Q: This site poses a mixed chemical problem: a polar, aromatic loop rich in histidine and tyrosine, with greasy leucines on one side and scattered acids and lysines around it. A binder has to fill the greasy part without stranding the polar groups. The target is an integrase SAM-like N-terminal domain-containing protein from Planctomycetota, and the binder is an antibody Fv, with H: marking its heavy chain and L: its light chain. Both are numbered sequentially along the chains shown.
Target sequence: MLNIPAALFTKYSLLLNKKSVPNSLHNNYKKWLRYYLDFCHKYCHGYAERESLKHFMIKLHEKNLSLAMQKEAARAVEFYYEMLGNNPHPVPLPEGEGSIGSHLPVRREG
Starting antibody, the first template: VH: EVKLQESGPSLVKPSQTLSLTCSVTGDSDTDAPWSWIRQFPGNRLEYMGFVDSKRMTYYNPSLKSRISITRDTSKNQYYLDLNSVTTEDTAVYYCANNNMKYWGQGTTVTVSS VL: DIELTQSPATLSVTPGNSVSISCRASQSLLSPIGKNMLFWYQQKSHESPRLLIKYASTLESGIPSRFSGSGSGTDFTLSINSVETEDLAVYFCQQRLNRTRTFGGGTKLEIK

Co-folded model of the target and the binder:
């Protein structure tokens, strides 16, 4: 069981409030976020990488969780990515070979 | 406690596929991912990717679509295929466990005509 | 992508003296679990890498206490107090914040 900083859950709760998530659901969403982070830590998946959610959902399916619980877990992790400001372009190192000269510096959270 | 051993050819010609096997003995976590790493002449290390217990993979983008990592759980073996090799793929190839504490001894692969 | 820059590239030391090796990340390695996802390895000639330090500052079991790690965010240091002749090796940092698991370029420690 990971010792997750309280500051993370405080920031997460602020996002949930901003998205008008009922307070009665906040504890469930925080529990799912903890399970997701524990999973990423144990299996060496990137915490903020969206592909990690696919692996997590496979694990939940193996545990025979109901479809409703699986959907709730996915929603909780999607809120976490939104809290991080995850943008389709978090670290765009690689596009040197594309004809990207277009222009715009991509706004990135990195 | 856990022993890893890489095996495969030491010499591969350009444009061919490099195929390596990692054999794992001892008490291992078959639910965890297993990794491949390579080390170029001059010591630079590159993490290549992993395969997990559900055969889901991660591949380093630097290898693009040339890499395939697979597993055979009944044999406790993990495989690396690297297509269309060039002399720049000459390296020592390692497999490693999930937390990258246990590494194999490495196998040297030279790509040369 | 996350880049790691190690310095110096090569370091010479007389046994008994202390050294420090720097690793700088292109972005913060602090994870949501409150740990800096930076790891240190030692590689002696003709051997595979040996894990020394986990999470920037946690000494791996069986590693001599003269090794220590420090730093957070983007700046990290491996320290060796009272270097011994068996410490002749190349030292690498590695990030595990994302799955590319980037290594630094290495620092070669030579013994005078």
How does this template meet the site?

A: Every structure and every verdict here comes from a computer model scoring the interface, not from an experiment, so whether any design really binds is unknown. In the modelled pose, the light chain does much of the work. L:Pro32 and L:Ile33 in CDR-L1 cover target Leu8, Leu37 and Tyr47, while L:Arg99 in CDR-L3 forms a salt bridge with target Glu49. On the heavy side, H:Pro33 rests on target Tyr43, H:Phe50 on target His45, and H:Lys54 pairs with target Glu62.

Q: Round 1 joins two substitutions, L:Gly34 to Pro in CDR-L1 and L:Asn98 to Gly in CDR-L3. The old glycine only grazes target Pro5, while the asparagine packs against target Glu49. Do they improve predicted complementarity at the interface with the target?

A: No, predicted binding worsens, and the template stays. The model gives no reliable placement for either new residue, so the contacts can't explain the result. Glycine at 98 does remove a polar side chain beside an acid, which may contribute, but the two substitutions can't be separated.

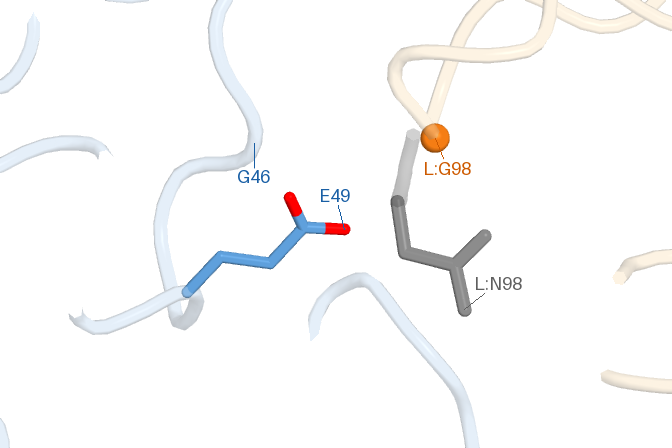
L:Asn98 to Gly near target Gly46 and Glu49, with the old side chain gray, the new residue orange and the target's residues blue. Dashes in these pictures mark polar contacts in a single prediction; the description keeps to bonds found in a majority of the models.

Q: Round 2 pairs L:Met37 to Leu in CDR-L1 with L:Leu97 to Tyr in CDR-L3. The methionine packs on target Tyr47, and the leucine lightly meets target Gly46 and Tyr47. Can the double variant out-bind the template in the predictions?

A: No, it is predicted to fall short, so the template is unchanged. Neither new side chain is placed with confidence. Tyrosine is much bulkier than leucine and may crowd the loop, though the methionine change could equally be responsible.

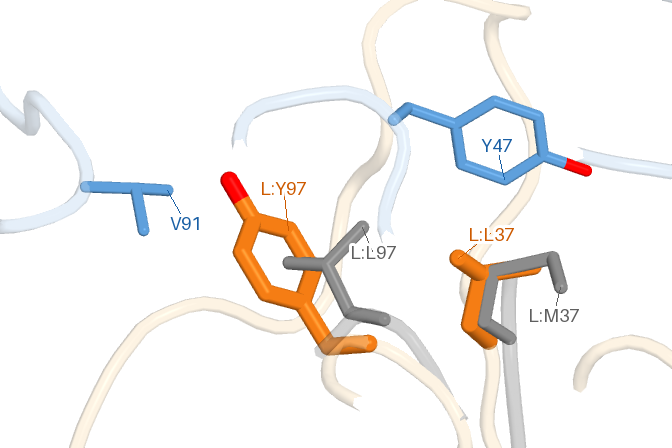
L:Leu97 to Tyr and L:Met37 to Leu, shown with target Tyr47 and Val91.

Q: Round 3 is a single substitution, L:Arg101 to Val in CDR-L3. The arginine's side chain hydrogen-bonds to the backbone of target Cys44 and also packs on that residue. If it were made, would predicted binding suffer?

A: Yes, predicted binding would suffer, and the template keeps its arginine. The valine's position is not modelled reliably, but its side chain cannot form a hydrogen bond, so the loss of that polar link is a likely reason.

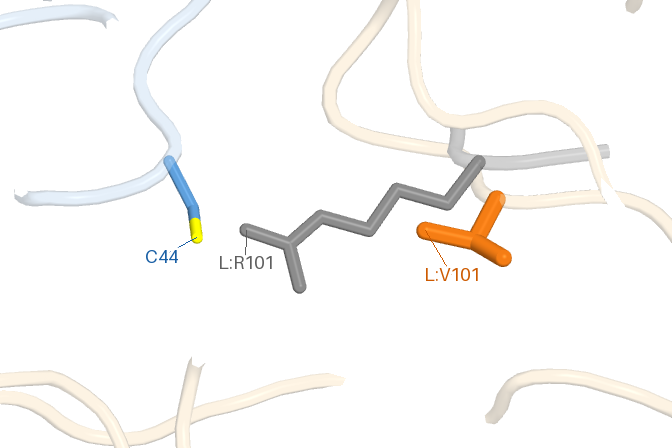
L:Arg101 to Val beside target Cys44.

Q: Round 4 changes L:Pro32 to Leu in CDR-L1. The proline sits among target Leu8, Leu37, Tyr47 and Tyr80. How would this change the predicted interaction with the target?

A: It would weaken it, by the model's estimate, and the template stands. Both residues are nonpolar, so lost greasiness is not the obvious cause. Leucine is larger and more flexible, and may fit this spot less well, but its pose is too uncertain to show that.

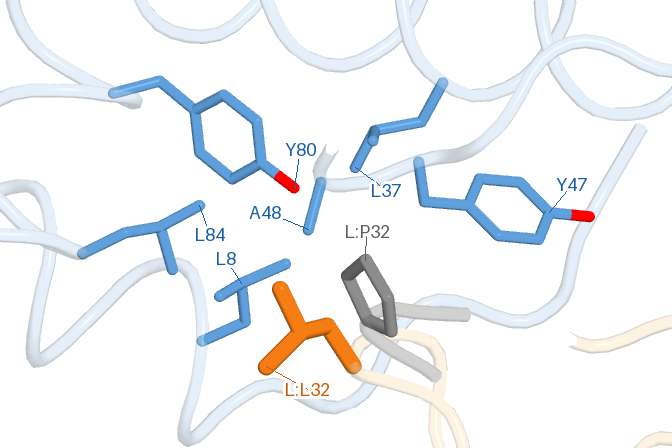
L:Pro32 to Leu among target Leu8, Leu37, Tyr47 and Tyr80.

Q: Round 5 returns to L:Asn98, which packs on target Glu49, and makes it His. Could this substitution weaken the predicted interaction with the target?

A: Unlikely; it is predicted to stay about the same. With no gain, the template keeps its asparagine. The histidine makes only slight contact with target Glu49. Both side chains are polar, which may be why the exchange is tolerated.

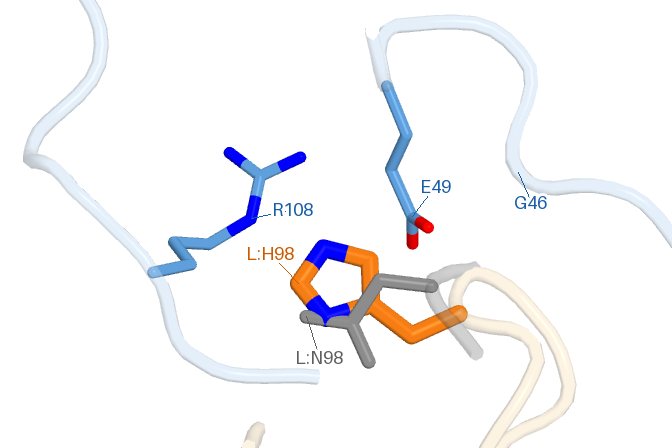
L:Asn98 to His near target Gly46, Glu49 and Arg108.

Q: Round 6 makes three substitutions: H:Pro33 to Ile in CDR-H1, L:Tyr55 to Arg in CDR-L2 and L:Arg101 to Lys. The old residues pack on target Tyr43, His41 and Cys44 respectively, and the arginine also hydrogen-bonds to the backbone of Cys44. Do the predictions say this improves or worsens binding to the target?

A: They say it worsens it, and the template is kept. None of the three new residues has a trustworthy pose. L:Tyr55 to Arg trades an aromatic ring for a positive charge near a histidine, a plausible cost, but no single change can be blamed.

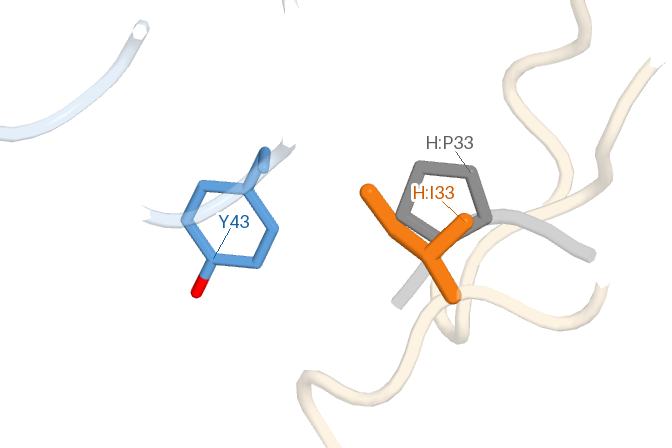
H:Pro33 to Ile facing target Tyr43.

Q: Round 7 combines L:Pro32 to Trp with L:Arg101 to Tyr. The proline still covers target Leu8, Leu37, Tyr47 and Tyr80, and the arginine still holds target Cys44. Would the pair improve predicted complementarity?

A: No, predicted binding worsens, and the template doesn't move. The model can't settle either aromatic side chain. Tryptophan is far larger than proline, so crowding is a fair inference, but the loss of the arginine may matter as much.

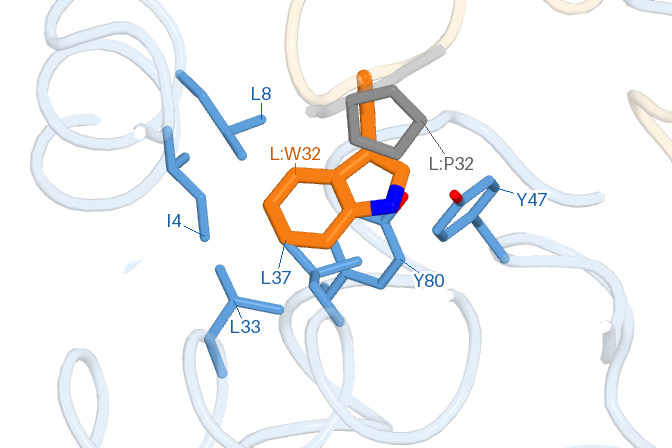
L:Pro32 to Trp, laid onto the earlier design's pose, with target Leu8, Leu37, Tyr47 and Tyr80.

Q: Round 8 has three substitutions in the light chain: L:Ser31 to Gly, L:Tyr55 to Phe and L:Arg99 to Gly. The serine packs on target Tyr47 and the tyrosine on target His41. The arginine packs on target His45, Glu49 and Glu51, with a salt bridge and a backbone hydrogen bond to Glu49. Can this variant out-bind the template in the model?

A: No, it is expected to fall short, so all three old residues remain. The replacements lack confident poses. Glycine at 99 cannot keep a salt bridge, which probably hurts, yet the other two changes may share the cost.

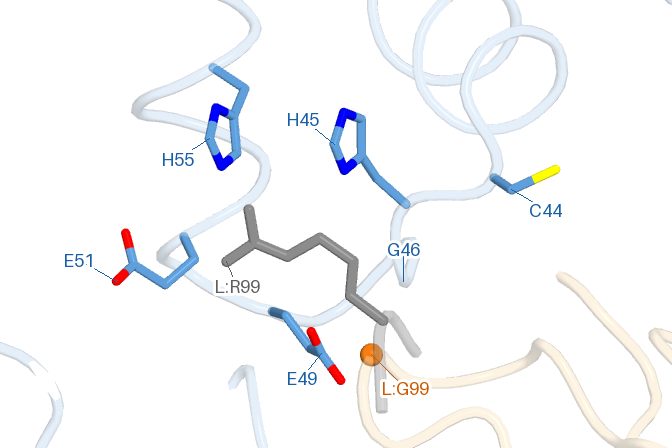
L:Arg99 to Gly near target His45, Glu49 and Glu51.

Q: Round 9 tests L:Arg101 to Leu by itself. The arginine's links to target Cys44 are the same packing and side-chain hydrogen bond as before. Would predicted binding suffer?

A: Yes, it would suffer in the predictions, and the arginine stays in the template. Leucine's pose is unresolved. Like valine, it offers no hydrogen-bonding side chain, so the same polar loss is the likely explanation.

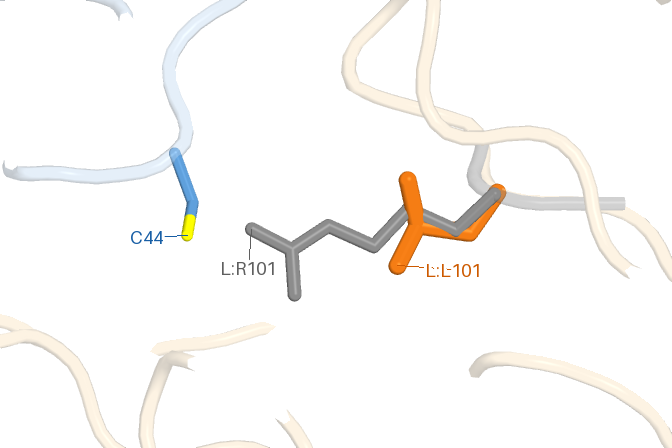
L:Arg101 to Leu, laid onto the earlier design's pose, beside target Cys44.

Q: Round 10 changes only L:Ser31 to Phe. This small CDR-L1 residue packs on target Tyr47. How would the substitution change the predicted interaction?

A: It would weaken it, according to the model, and the template retains serine. An added ring might seem welcome beside a tyrosine, but phenylalanine is much larger than serine and may not fit. No dependable pose confirms this.

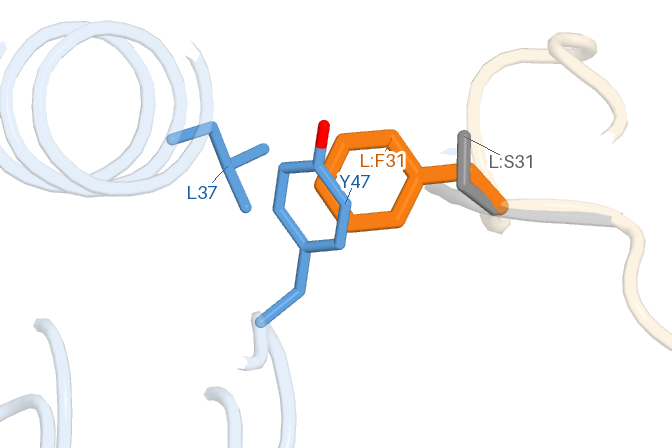
L:Ser31 to Phe, laid onto the earlier design's pose, with target Leu37 and Tyr47.

Q: Round 11 joins H:Met56 to Leu in CDR-H2 with L:Ile33 to Val in CDR-L1. The methionine packs on target His55 and Ile58, the isoleucine on target Leu2, His41 and Tyr47. Could the pair weaken the predicted interaction?

A: Unlikely; it is predicted to strengthen it, and this variant becomes the new template. Both new residues keep their predecessors' packing partners. Elsewhere, H:Asp31 gains a salt bridge with target Lys59, and H:Ala32 and H:Asn98 now pack on target Tyr43, while L:Asn98 loses its packing on target Glu49. The added charge pairing may help, but credit can't be divided between the two substitutions.

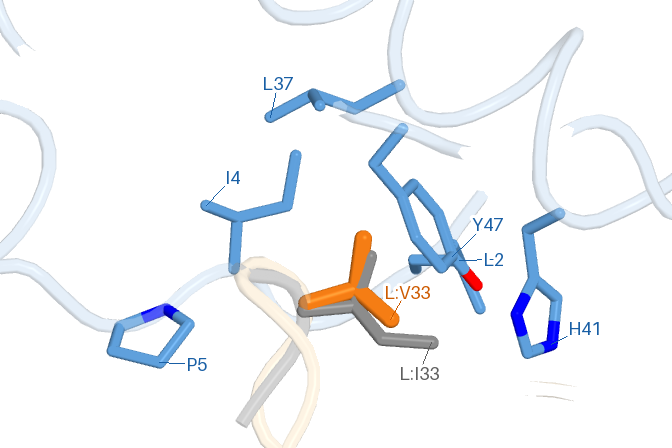
L:Ile33 to Val near target Leu2, Leu37, His41 and Tyr47.

Q: Round 12 starts from that new template and makes H:Asp29 to Glu in CDR-H1, L:Pro32 to Arg and L:Gly34 to Ala. The aspartate grazes target Lys42 and Tyr43, the proline packs on target Leu37 and Tyr47, and the glycine grazes target Pro5. Is predicted binding improved or worsened?

A: Worsened, and by a large margin, so the round 11 template remains. No new residue is placed confidently. Putting a charged arginine against a greasy leucine is a likely contributor, but the round does not isolate it.

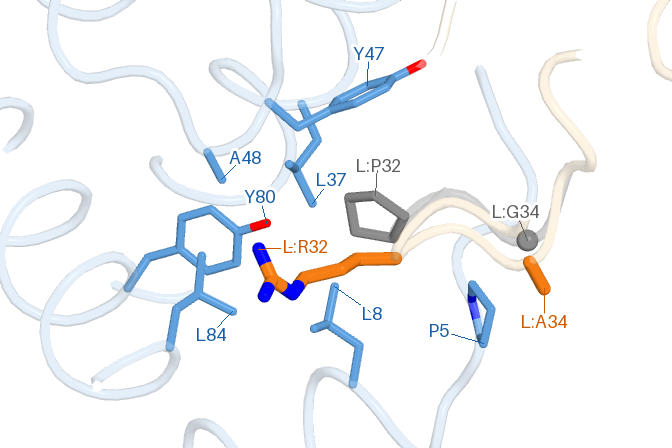
L:Pro32 to Arg and L:Gly34 to Ala, laid onto the earlier design's pose, with target Pro5, Leu37 and Tyr47.

Q: Round 13 makes three heavy-chain substitutions: H:Asp52 to Ala and H:Thr57 to Val in CDR-H2, and H:Asn99 to Lys in CDR-H3. The aspartate hydrogen-bonds to target His55; the other two have no steady contact. Do they improve predicted complementarity?

A: Yes, predicted binding improves, and the triple variant is the new template. The contacts don't plainly say why. Alanine only brushes target Tyr43, and valine and lysine touch nothing steadily. As the pose shifts, H:Ser53 gains a hydrogen bond to target Glu62 and L:Arg99 a backbone-to-backbone one with target Cys44, but H:Ala32 loses target Tyr43 and H:Lys54 loses its packing on target Ile58 and Glu62. The three substitutions share the credit.

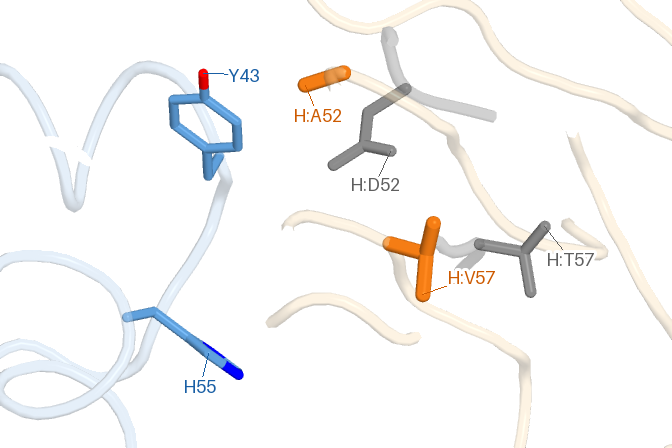
H:Asp52 to Ala and H:Thr57 to Val with target Tyr43 and His55.

Q: Round 14 changes only L:Arg99 to Thr. In the current template the arginine packs on target His45, and its backbone hydrogen-bonds to the backbone of target Cys44. Can this variant out-bind the template in the predictions?

A: Yes, it is predicted to, and it becomes the new template. Threonine still packs on target His45. Its side chain hydrogen-bonds to the backbone of target Gly46, and it makes both a backbone and a further hydrogen bond to target Glu49. The pose shifts again: H:Val57 gains a backbone hydrogen bond to target His55, while H:Ser53 loses its bond to target Glu62. A small polar side chain probably suits this tight, polar spot.

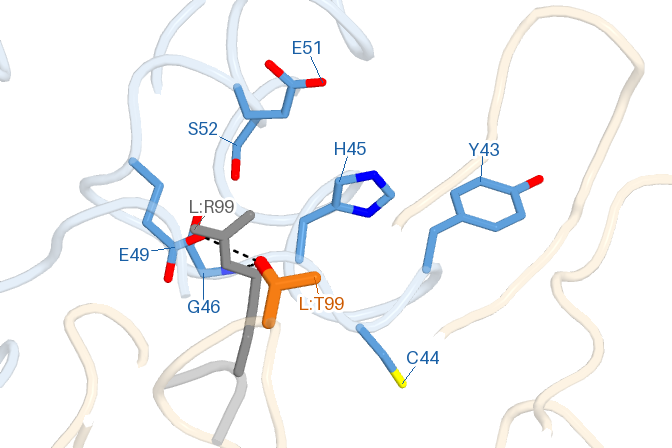
L:Arg99 to Thr near target Cys44, His45, Gly46 and Glu49.

Q: Round 15 turns to CDR-H3 with H:Asn98 to Val. The asparagine's side chain hydrogen-bonds to the backbone of target Lys42. If this were made, would predicted binding suffer?

A: Yes, it would suffer badly in the model, so the asparagine stays in the template. Valine packs on target Cys44 instead, and the pose shifts. L:Val33 gains packing on target Leu37, but L:Pro32 loses that residue and L:Leu97 loses target Tyr47. Valine's side chain cannot hydrogen-bond, which likely accounts for part of the drop.

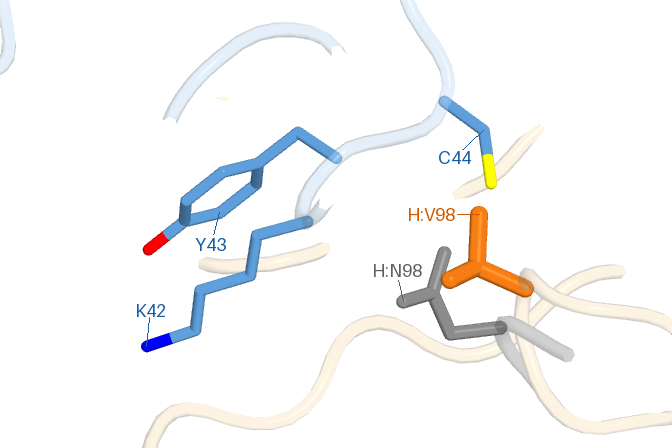
H:Asn98 to Val near target Lys42, Tyr43 and Cys44.

Q: Round 16 combines L:Leu30 to Asn in CDR-L1, L:Tyr55 to Pro and L:Arg101 to Ile. The leucine has no steady contact, the tyrosine packs on and hydrogen-bonds to target His41, and the arginine packs on target Cys44. How would this change the predicted interaction?

A: It would weaken it, the model suggests, and the template from round 14 holds. None of the new residues makes a steady contact. H:Phe50 and H:Ala52 pick up packing on target Tyr43, evidently not enough to compensate. Losing the tyrosine's ring and hydrogen bond is a likely cost, though the substitutions came together.

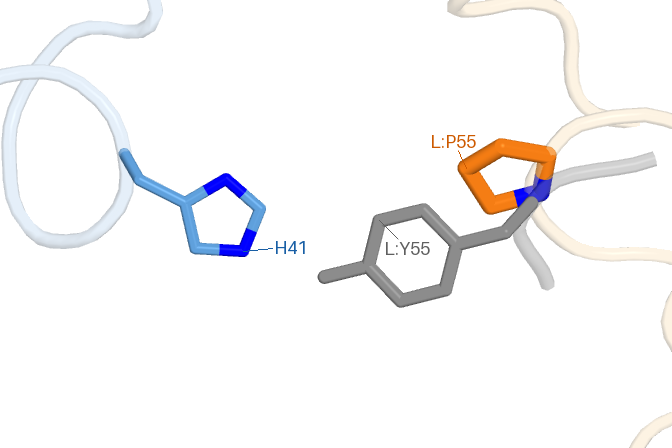
L:Tyr55 to Pro beside target His41.

Q: That is the last round. Which design is the overall best?

A: The round 14 variant, predicted to be far better than the starting antibody, with a moderately confident modelled interface. It carries H:Asp52 to Ala, H:Met56 to Leu, H:Thr57 to Val, H:Asn99 to Lys, L:Ile33 to Val and L:Arg99 to Thr.
Final antibody sequence: VH: EVKLQESGPSLVKPSQTLSLTCSVTGDSDTDAPWSWIRQFPGNRLEYMGFVASKRLVYYNPSLKSRISITRDTSKNQYYLDLNSVTTEDTAVYYCANNKMKYWGQGTTVTVSS VL: DIELTQSPATLSVTPGNSVSISCRASQSLLSPVGKNMLFWYQQKSHESPRLLIKYASTLESGIPSRFSGSGSGTDFTLSINSVETEDLAVYFCQQRLNTTRTFGGGTKLEIK

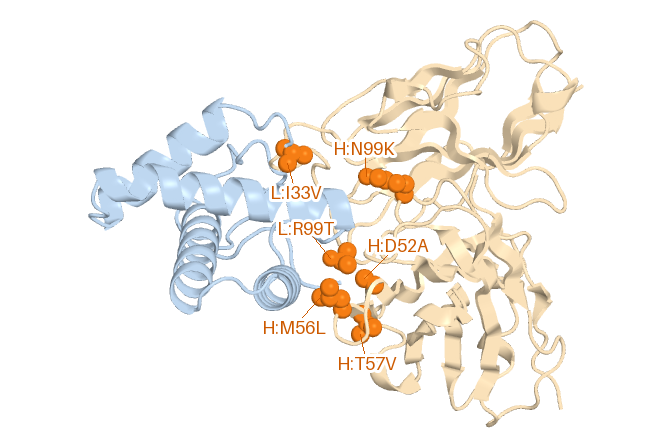
The whole final complex, with the target pale blue, the binder pale orange and the side chains that differ from the start as orange spheres.

Q: So what does this target want from a binder?

A: The predictions favor a compact, nonpolar CDR-L1 over target Leu37 and Tyr47. L:Pro32 is best kept: leucine alone loses, and tryptophan and arginine lose in company. L:Ser31 should stay small, since phenylalanine alone loses; glycine's part in its own losing round is unclear. Valine at L:33 and leucine at H:56 are favored as a pair.

Around the polar loop, the predictions favor side chains that can hydrogen-bond. H:Asn98 reaches the backbone of target Lys42, and valine there is costly. L:Thr99 serves target Gly46 and Glu49 better than arginine did. L:Arg101 holds target Cys44, and all five replacements lose, although only valine and leucine were tested alone. L:Tyr55 pairs with target His41; arginine, phenylalanine and proline all sit in losing rounds, but never alone. L:Asn98 looks more forgiving, as histidine is neutral.

What to avoid, then, is bulk or charge at L:32, a large ring at L:31, and greasy side chains at H:98 or L:101. The gain from the three heavy-chain substitutions of round 13 is best treated as a package, because nothing shows which of them matters.